The binder, an antibody Fv, covers a surface of loops, strands and helical segments on a chemotaxis signal transduction protein from Reinekea, where nonpolar side chains lie among charged ones. All structures and binding changes here are computed predictions, not measurements.

Target sequence: MTTTTLWRVELDRPLALLEPSVVELVTDGKELRVPYCQTVLQSLLWWRGQWIPVLRTTGHSPTLLVMRALNRPDCPYIALAMAKAPQRCTVTDRAFAPALPLDAADAQSPWHQCALSAVDIESRIVPIIDPALCLNEAFLEGLVTA

Starting design: VH: QVQLQESGPGLVKPSETLSLTCTVSGFSLEDSAVHWVRQAPGKGLEWLGVIVGGEWTQYNTPFTSRLTISVDTSKNQFSLKLSSVTAADTAVYYCARMSGWSLAHWGQGTLVTVSS VL: EIVLTQSPDFQSVTPKEKVTITCRASQSVDEWLHWYQQKPDQSPKLLIKHADELESGIPSRFSGSGSGTDFTLTINSLEAEDAATYYCQQSYDWIYTFGQGTKLEIK

A model of the two together, with the target as the first chain:
């Protein structure tokens, strides 16, 4: 039975990232606040010689996870602010949603708009997030709206 | 332990809305997939729909215009509303929780009779 | 819609015998086929998940096999308490369907 490594991230809900999307955990990185920003993208992280956007949905956490946004050459990296360290986990093929993509006609959660699919981790259904979709305007607006 | 309990009226008049609640314990609706399934007397099981993570829904095709599934996480409840009912909607209604992409946990079921 | 057709609809069986129930899908569902047992006036109970994986707490006399379109539930050495209706169910797409059921009775 084939196994796959995932990273579980606990924000306002549990989320998952595929191994290739996870690059580096940065603690106490150099951040620059972007004035007049009205989205969750209120700062930039200086990382490996470039400024990358920081997605911050909760509090003032100094811990940032650098994610790779595949197929987005205009912004190939995004940092995600989090209160808890991400957890590496291993699942079997049967943990993933069936081969058909997850099509949600009435999705209300902003995170669902970034989902590639879903995975069952310990009987919890966790969306698998595509970092490339995390800069989409509809998603960002959904995160700001209460 | 995981528990699900259906509740609601046992009798509904034709053309009205059937409204049921499932109260859950032992897991969080915020990250679970929970389903409604019904069974007409003497008949087989019929899947109605799912709500995933309290936010995303999918309904069985014949019910897309009449069925609403929603969640109240503060009360540990999810609900079913089926509008414009007829005698064909008389059934035992079950709520169920998905684990491992199968319906691992079921409520006891509640009979709803549609009668004029 | 993925249609699941079970066979037989009904079977009267003798205790200790081997019982085989089949489920045929109208298109491939890979391994996403599950089996449930329902006794009179009770909720369905998950027996087998993913065609061949026995659910925790289910007696080892139950087993499942198959993939794609053809699936089998087997009861090796039937017990009296196994008299029930059995359903297959697919979760290959997000619109789930059940087979029509197979009722087993004890002779």
């Amino acid at each position: 039975m084939t196994t796959t490594t995932l990273w579980r991230v606990e924000l306002d809900r549990p989320l998952a990232l595929l191994e290739p999307s996870v690059v580096e955990l940065v603690t106490d990185g150099k951040e620059l606040r972007v004035p007049y920003c009205q989205t969750v993208l209120q700062s930039l992280l200086w990382w490996r010689g470039q400024w990358i956007p920081v997605l911050r949905t909760t509090g003032h956490s100094p811990t940032l996870l650098v994610m790779r946004a595949l197929n987005r050459p205009d912004c190939p990296y995004i940092a995600l602010a989090m209160a808890k360290a991400p957890q590496r986990c291993t699942v079997t093929d049967r943990a993933f949603a069936p081969a058909l993509p997850l099509d949600a006609a009435d999705a209300q959660s902003p995170w669902h708009q970034c989902a590639l699919s879903a995975v069952d981790i310990e009987s919890r259904i966790v969306p698998i997030i595509d970092p490339a979709l995390c800069l989409n305007e509809a998603f960002l607006e959904g995160l700001v709206t209460a | 332990q995981v528990q699900l309990q259906e509740s609601g009226p046992g009798l509904v008049k034709p053309s009205e809305t059937l409204s049921l609640t499932c109260t859950v314990s032992g897991f969080s609706l915020e990250d679970s997939a929970v389903h409604w399934v019904r069974q007409a007397p003497g008949k087989g099981l019929e899947w109605l729909g799912v709500i995933v993570g309290g936010e995303w829904t999918q309904y069985n095709t014949p019910f897309t215009s009449r069925l609403t599934i929603s969640v109240d996480t503060s009360k540990n409840q999810f609900s079913l509303k089926l509008s414009s009912v007829t005698a064909a909607d008389t059934a035992v209604y079950y709520c169920a929780r998905m684990s491992g992409w199968s319906l691992a946990h079921w409520g006891q079921g509640t009979l709803v009779t549609v009668s004029s | 819609e993925i249609v699941l057709t079970q066979s037989p609809d009904f079977q009267s069986v003798t205790p200790k015998e081997k019982v085989t129930i089949t489920c045929r899908a109208s298109q491939s569902v890979d391994e996403w086929l599950h089996w449930y047992q329902q006794k009179p006036d009770q909720s369905p109970k998950l027996l087998i998940k993913h065609a061949d994986e026995l659910e925790s707490g289910i007696p080892s006399r139950f087993s499942g096999s198959g993939s794609g379109t053809d699936f089998t539930l087997t009861i090796n050495s039937l017990e009296a308490e196994d008299a029930a209706t059995y359903y297959c169910q697919q979760s290959y797409d997000w619109i789930y369907t059940f087979g029509q059921g197979t009722k087993l009775e004890i002779k």

Numbering runs sequentially along each chain. Binder residues are marked heavy-chain or light-chain; all others belong to the target. Each mutant is made from, and compared with, the running best, initially the starting design.

What happens on swapping heavy-chain Trp101 to Phe, in CDR-H3?

Result: Predicted affinity is about the same, and the swap is not kept. Phe gives up hydrogen bonds to the backbone of Arg94, Ala95 and Phe96 and contact with Ala118 and Val119, but retains the other packing and adds Pro98. An aromatic ring may be enough here.

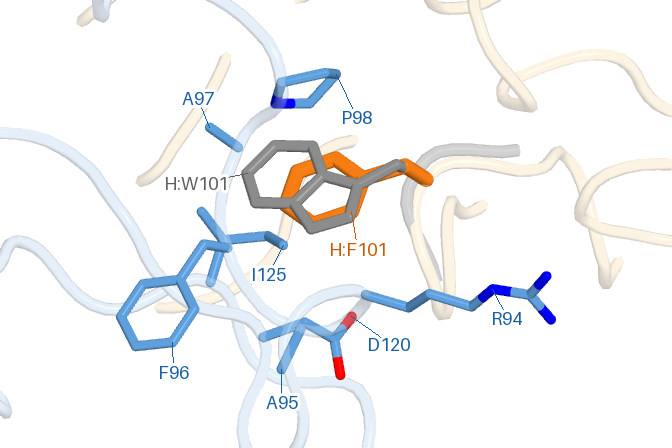
Heavy-chain Trp101 to Phe beside Arg94 through Pro98, Asp120 and Ile125, with the old side chain gray, the new orange and target residues blue. Only one of the repeated predictions is pictured each time, with dashes for its possible hydrogen bonds; some don't hold up in repeat predictions, and the text doesn't count them.

How do heavy-chain Ala33 to Ile in CDR-H1 and heavy-chain Gln58 to Arg in CDR-H2 fare together?

Result: The mutant is predicted to bind worse and is set aside. Ile presses against Ile125, which Ala only grazes, while heavy-chain Val52 loses that contact, suggesting crowding. Arg, like Gln, hardly reaches Asp103.

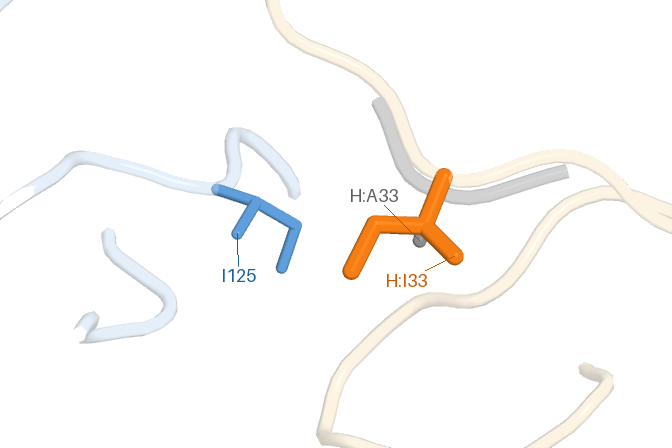
Heavy-chain Ala33 to Ile beside Ile125.

What about heavy-chain Asp31 to Tyr in CDR-H1, with light-chain Glu31 to Gln in CDR-L1?

Result: Little change in binding is expected, so the start stays. Salt bridges to Arg124 and Arg94 disappear, but Tyr keeps the backbone hydrogen bond to Ile125 and adds packing against Arg13 and Pro14, which may compensate.

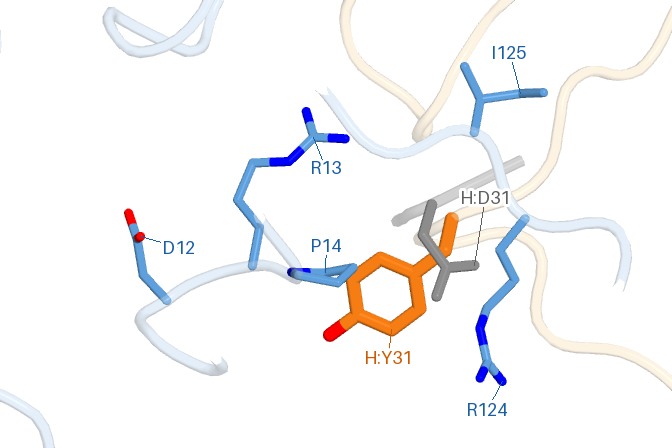
Heavy-chain Asp31 to Tyr near Arg13, Pro14, Arg124 and Ile125.

What follows from heavy-chain Ala33 to Trp, plus light-chain Glu53 to Trp in CDR-L2?

Result: Predicted affinity decreases sharply, and both swaps are dropped. The complex cannot be modelled reliably, so new contacts are unknown. Excess bulk near Ile125 and removal of a salt bridge to Arg94 are both plausible causes.

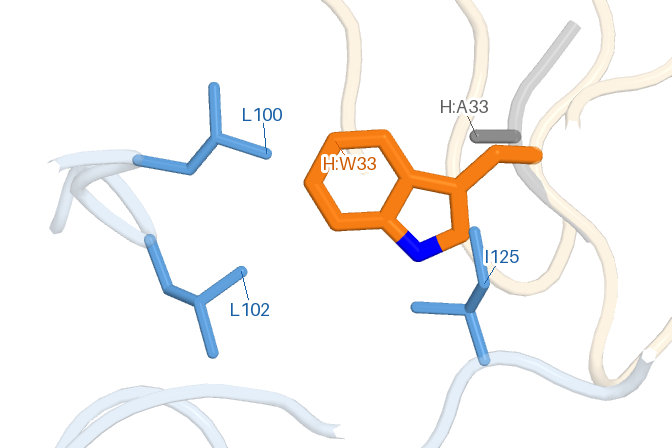
Heavy-chain Ala33 to Trp with Leu100, Leu102 and Ile125.

Does binding change with heavy-chain Glu30 to Thr in CDR-H1 and light-chain Glu31 to Asp?

Result: Predicted binding holds roughly level, and neither swap is kept. Thr, like Glu, only brushes Arg13. The shorter Asp preserves the salt bridge to Arg94, although packing on that arginine is lost both here and at light-chain Trp32.

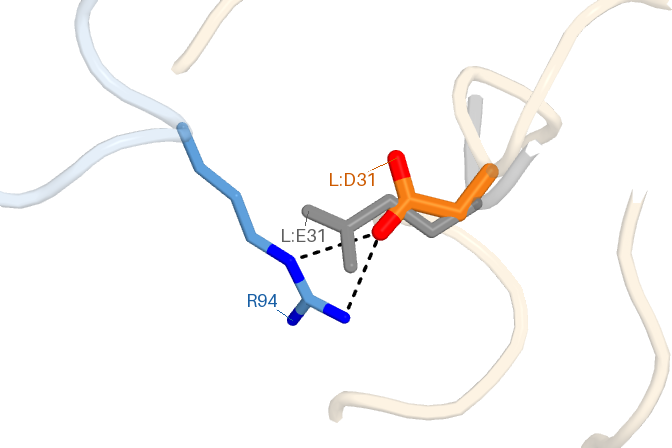
Light-chain Glu31 to Asp beside Arg94.

What comes of heavy-chain Ala33 to Lys, with heavy-chain Glu55 to Asn in CDR-H2?

Result: The pair is expected to hurt greatly and is discarded. No trustworthy structure emerges. Lys may force a long, charged side chain against nonpolar Ile125, while neutral Asn cannot reproduce the glutamate's salt bridge to Arg13.

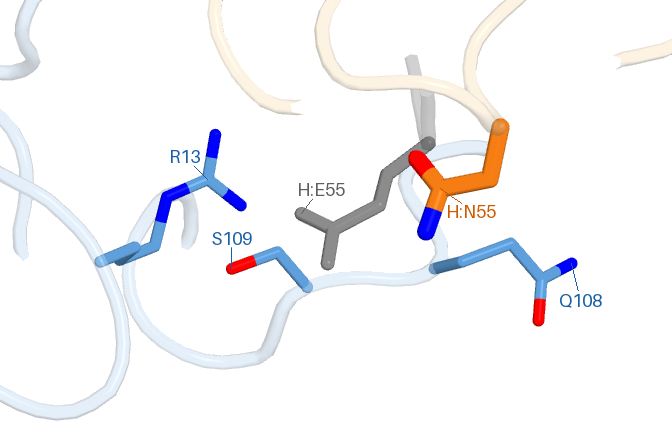
Heavy-chain Glu55 to Asn with Arg13, Gln108 and Ser109.

How does the binder respond to heavy-chain Glu30 to Ile, plus heavy-chain Trp56 to Leu in CDR-H2?

Result: It is predicted to bind better and becomes the running best. Leu loses a hydrogen bond to the Asp103 backbone but still rests against Leu102 and His112. Heavy-chain Val52 leaves Ile125 and, along with heavy-chain Gln58, meets Leu102, perhaps because Leu leaves more room. The new Ile only skims Pro14, though either swap could contribute.

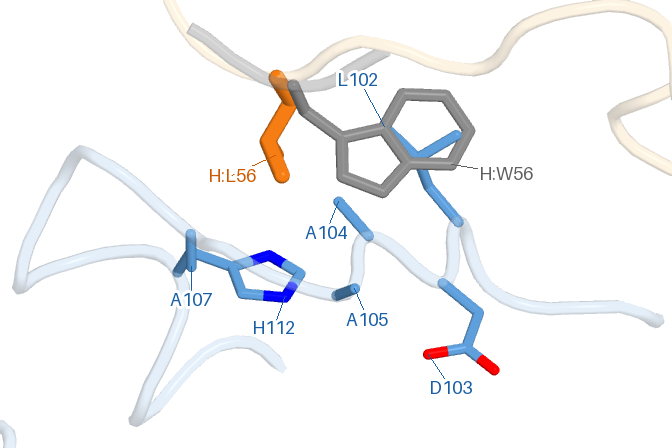
Heavy-chain Trp56 to Leu near Leu102, Asp103 and His112.

What does heavy-chain Leu56 to Phe do alone?

Result: Predicted affinity decreases, so Leu stays. Phe holds His112 and reaches Ala104, but contact with Leu102 is lost here and at heavy-chain Val52 and heavy-chain Gln58. The flat ring seems to fit less well than branched Leu.

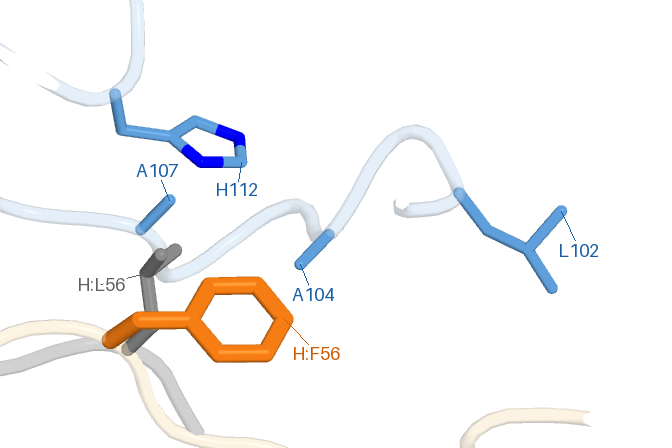
Heavy-chain Leu56 to Phe near Leu102, Ala104 and His112.

And heavy-chain Asp31 to Tyr combined with heavy-chain Leu56 to Thr?

Result: This mutant is predicted to bind worse and is not kept. Tyr forfeits the Arg124 salt bridge with no new packing partner, since Asp already reaches Pro14 in this background. The smaller Thr retains Leu102 but loses His112. Either loss could matter.

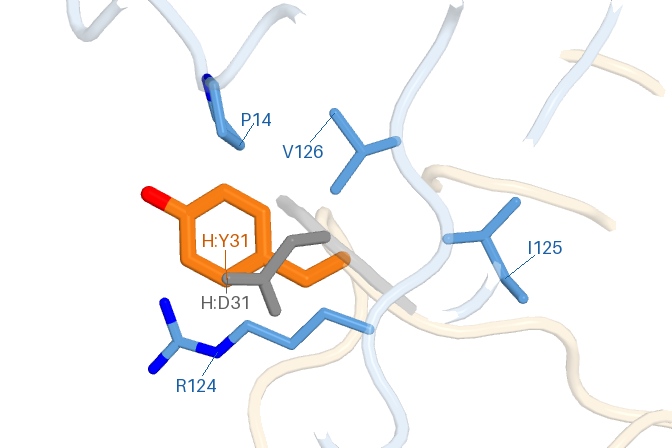
Heavy-chain Asp31 to Tyr beside Pro14, Arg124 and Ile125.

What is the effect of heavy-chain Ala33 to Gly, with light-chain Trp94 to Ile in CDR-L3?

Result: Predicted affinity increases, and both swaps join the running best. Ile lies against Ala99 and Leu100, where Trp meets Pro101 and Leu102. Gly still scarcely touches Ile125, but its neighbours rearrange: heavy-chain Val52 returns to Ile125, heavy-chain Gln58 shifts to Pro101, and the heavy-chain Ile30 backbone bonds to Arg13. Smaller side chains may let the target loop settle differently.

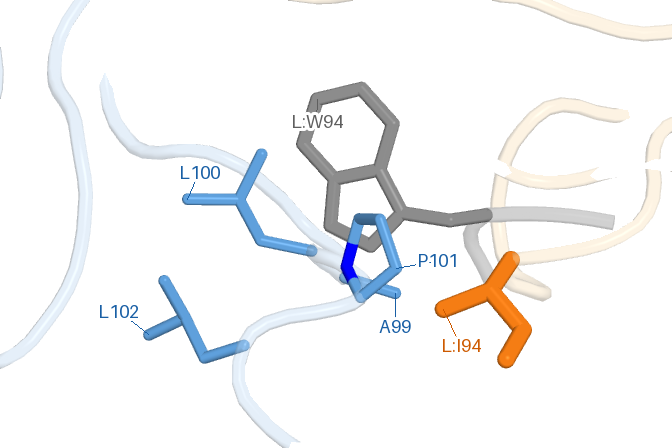
Light-chain Trp94 to Ile along Ala99 through Leu102.

Where do light-chain Glu31 to Asp and light-chain Ile94 to Trp lead?

Result: The mutant is predicted to bind far worse and is dropped. Asp again keeps the Arg94 salt bridge without the packing. Trp hydrogen-bonds to the Ala99 backbone but trades packing on Ala99 and Leu100 for Pro101. Because Asp is tolerated in an earlier pair, Trp is the likelier cause, though it is not tested alone.

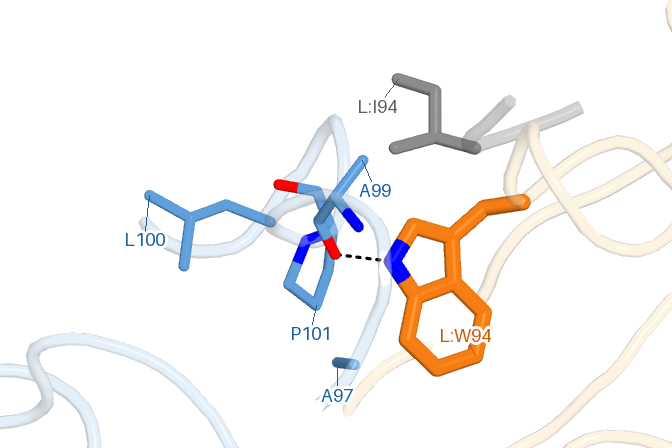
Light-chain Ile94 to Trp near Ala97, Ala99, Leu100 and Pro101.

How does heavy-chain Gln58 to Leu compare?

Result: The swap is expected to hurt, so Gln remains. Both side chains rest on Pro101. Elsewhere, light-chain Ile94 loses Leu100 and heavy-chain Met98 gains Ile125; these contacts do not clearly explain the decline.

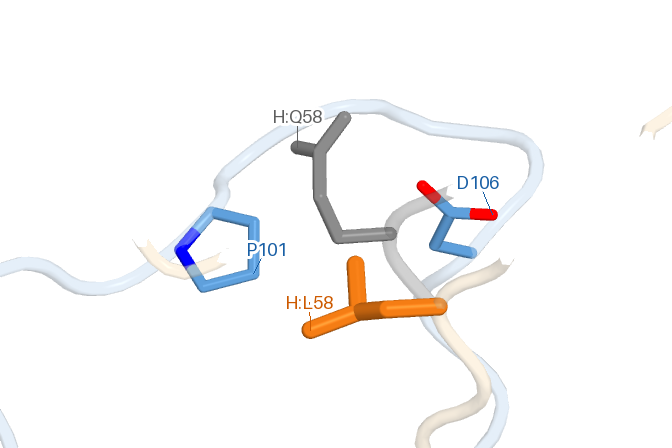
Heavy-chain Gln58 to Leu with Pro101 and Asp106.

What happens with heavy-chain Gly53 to Asn, in CDR-H2?

Result: The swap is expected to help and enters the running best. Gly makes only glancing contact with Arg13 and His112. Asn packs against His112 and Ile125 and hydrogen-bonds to His112 and the Ile125 backbone. Its small amide appears to fill a gap that offers polar partners.

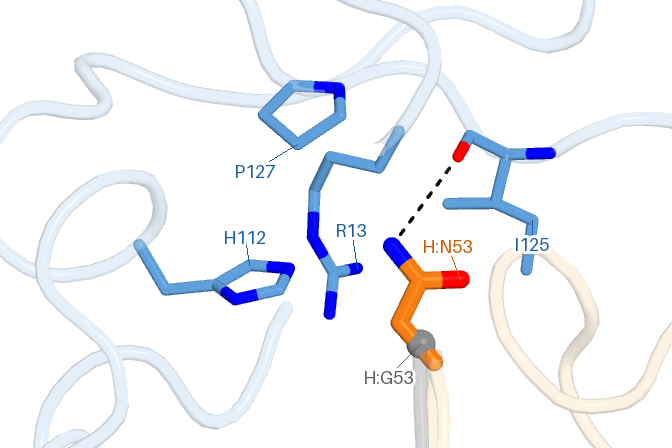
Heavy-chain Gly53 to Asn among Arg13, His112, Ile125 and Pro127.

What about heavy-chain Leu56 to Trp alongside light-chain Glu31 to Asp?

Result: Predicted affinity decreases, and the running best stands. Trp spreads onto Leu100, Leu102, Ala115 and Ala118 and bonds to the His112 backbone, but leaves Ala104 and Ala105, while heavy-chain Val52 loses Pro101. Asp keeps only its salt bridge to Arg94. The large ring's wider reach may come at its neighbours' expense.

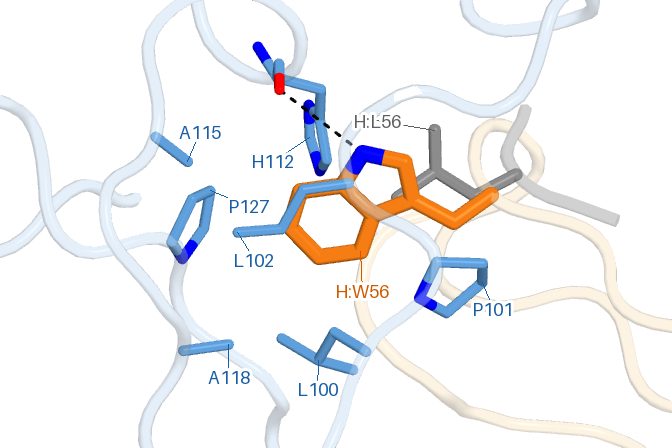
Heavy-chain Leu56 to Trp near Leu100 through Leu102, His112, Ala115 and Ala118.

The overall best carries heavy-chain Ile30, Gly33, Asn53 and Leu56 with light-chain Ile94, and is predicted to bind far better than the start.

Final design: VH: QVQLQESGPGLVKPSETLSLTCTVSGFSLIDSGVHWVRQAPGKGLEWLGVIVNGELTQYNTPFTSRLTISVDTSKNQFSLKLSSVTAADTAVYYCARMSGWSLAHWGQGTLVTVSS VL: EIVLTQSPDFQSVTPKEKVTITCRASQSVDEWLHWYQQKPDQSPKLLIKHADELESGIPSRFSGSGSGTDFTLTINSLEAEDAATYYCQQSYDIIYTFGQGTKLEIK

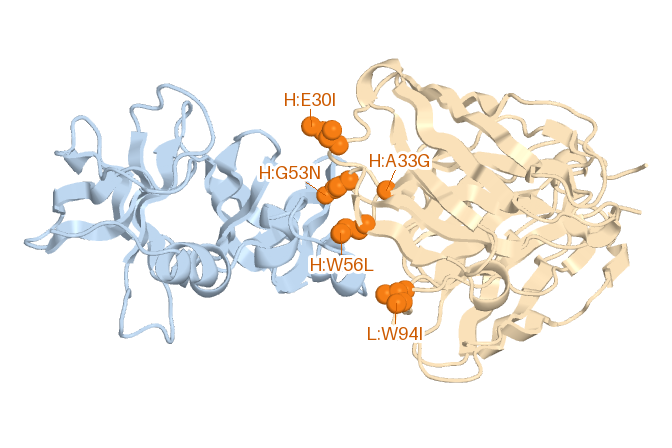
The whole final complex, target pale blue and binder pale orange, with side chains that differ from the start as orange spheres.

Against this target, the predictions favor an aromatic ring at heavy-chain 101, on the patch around Phe96 and Ile125, and medium, branched hydrophobic side chains along the Ala99 to Ala105 stretch: Leu at heavy-chain 56 and probably Ile at light-chain 94. They also favor amides at heavy-chain 53 and 58, Asn and Gln respectively. The best design faces arginines with acids: heavy-chain Asp31 meets Arg124, heavy-chain Glu55 meets Arg13, and light-chain Glu31, Asp52 and Glu53 surround Arg94, though not every bridge seems essential.

The predictions argue against Phe at heavy-chain 56 and Leu at heavy-chain 58. On the less direct evidence of paired swaps, they also discourage bulk at heavy-chain 33, Trp or Thr at heavy-chain 56, and Trp at light-chain 94.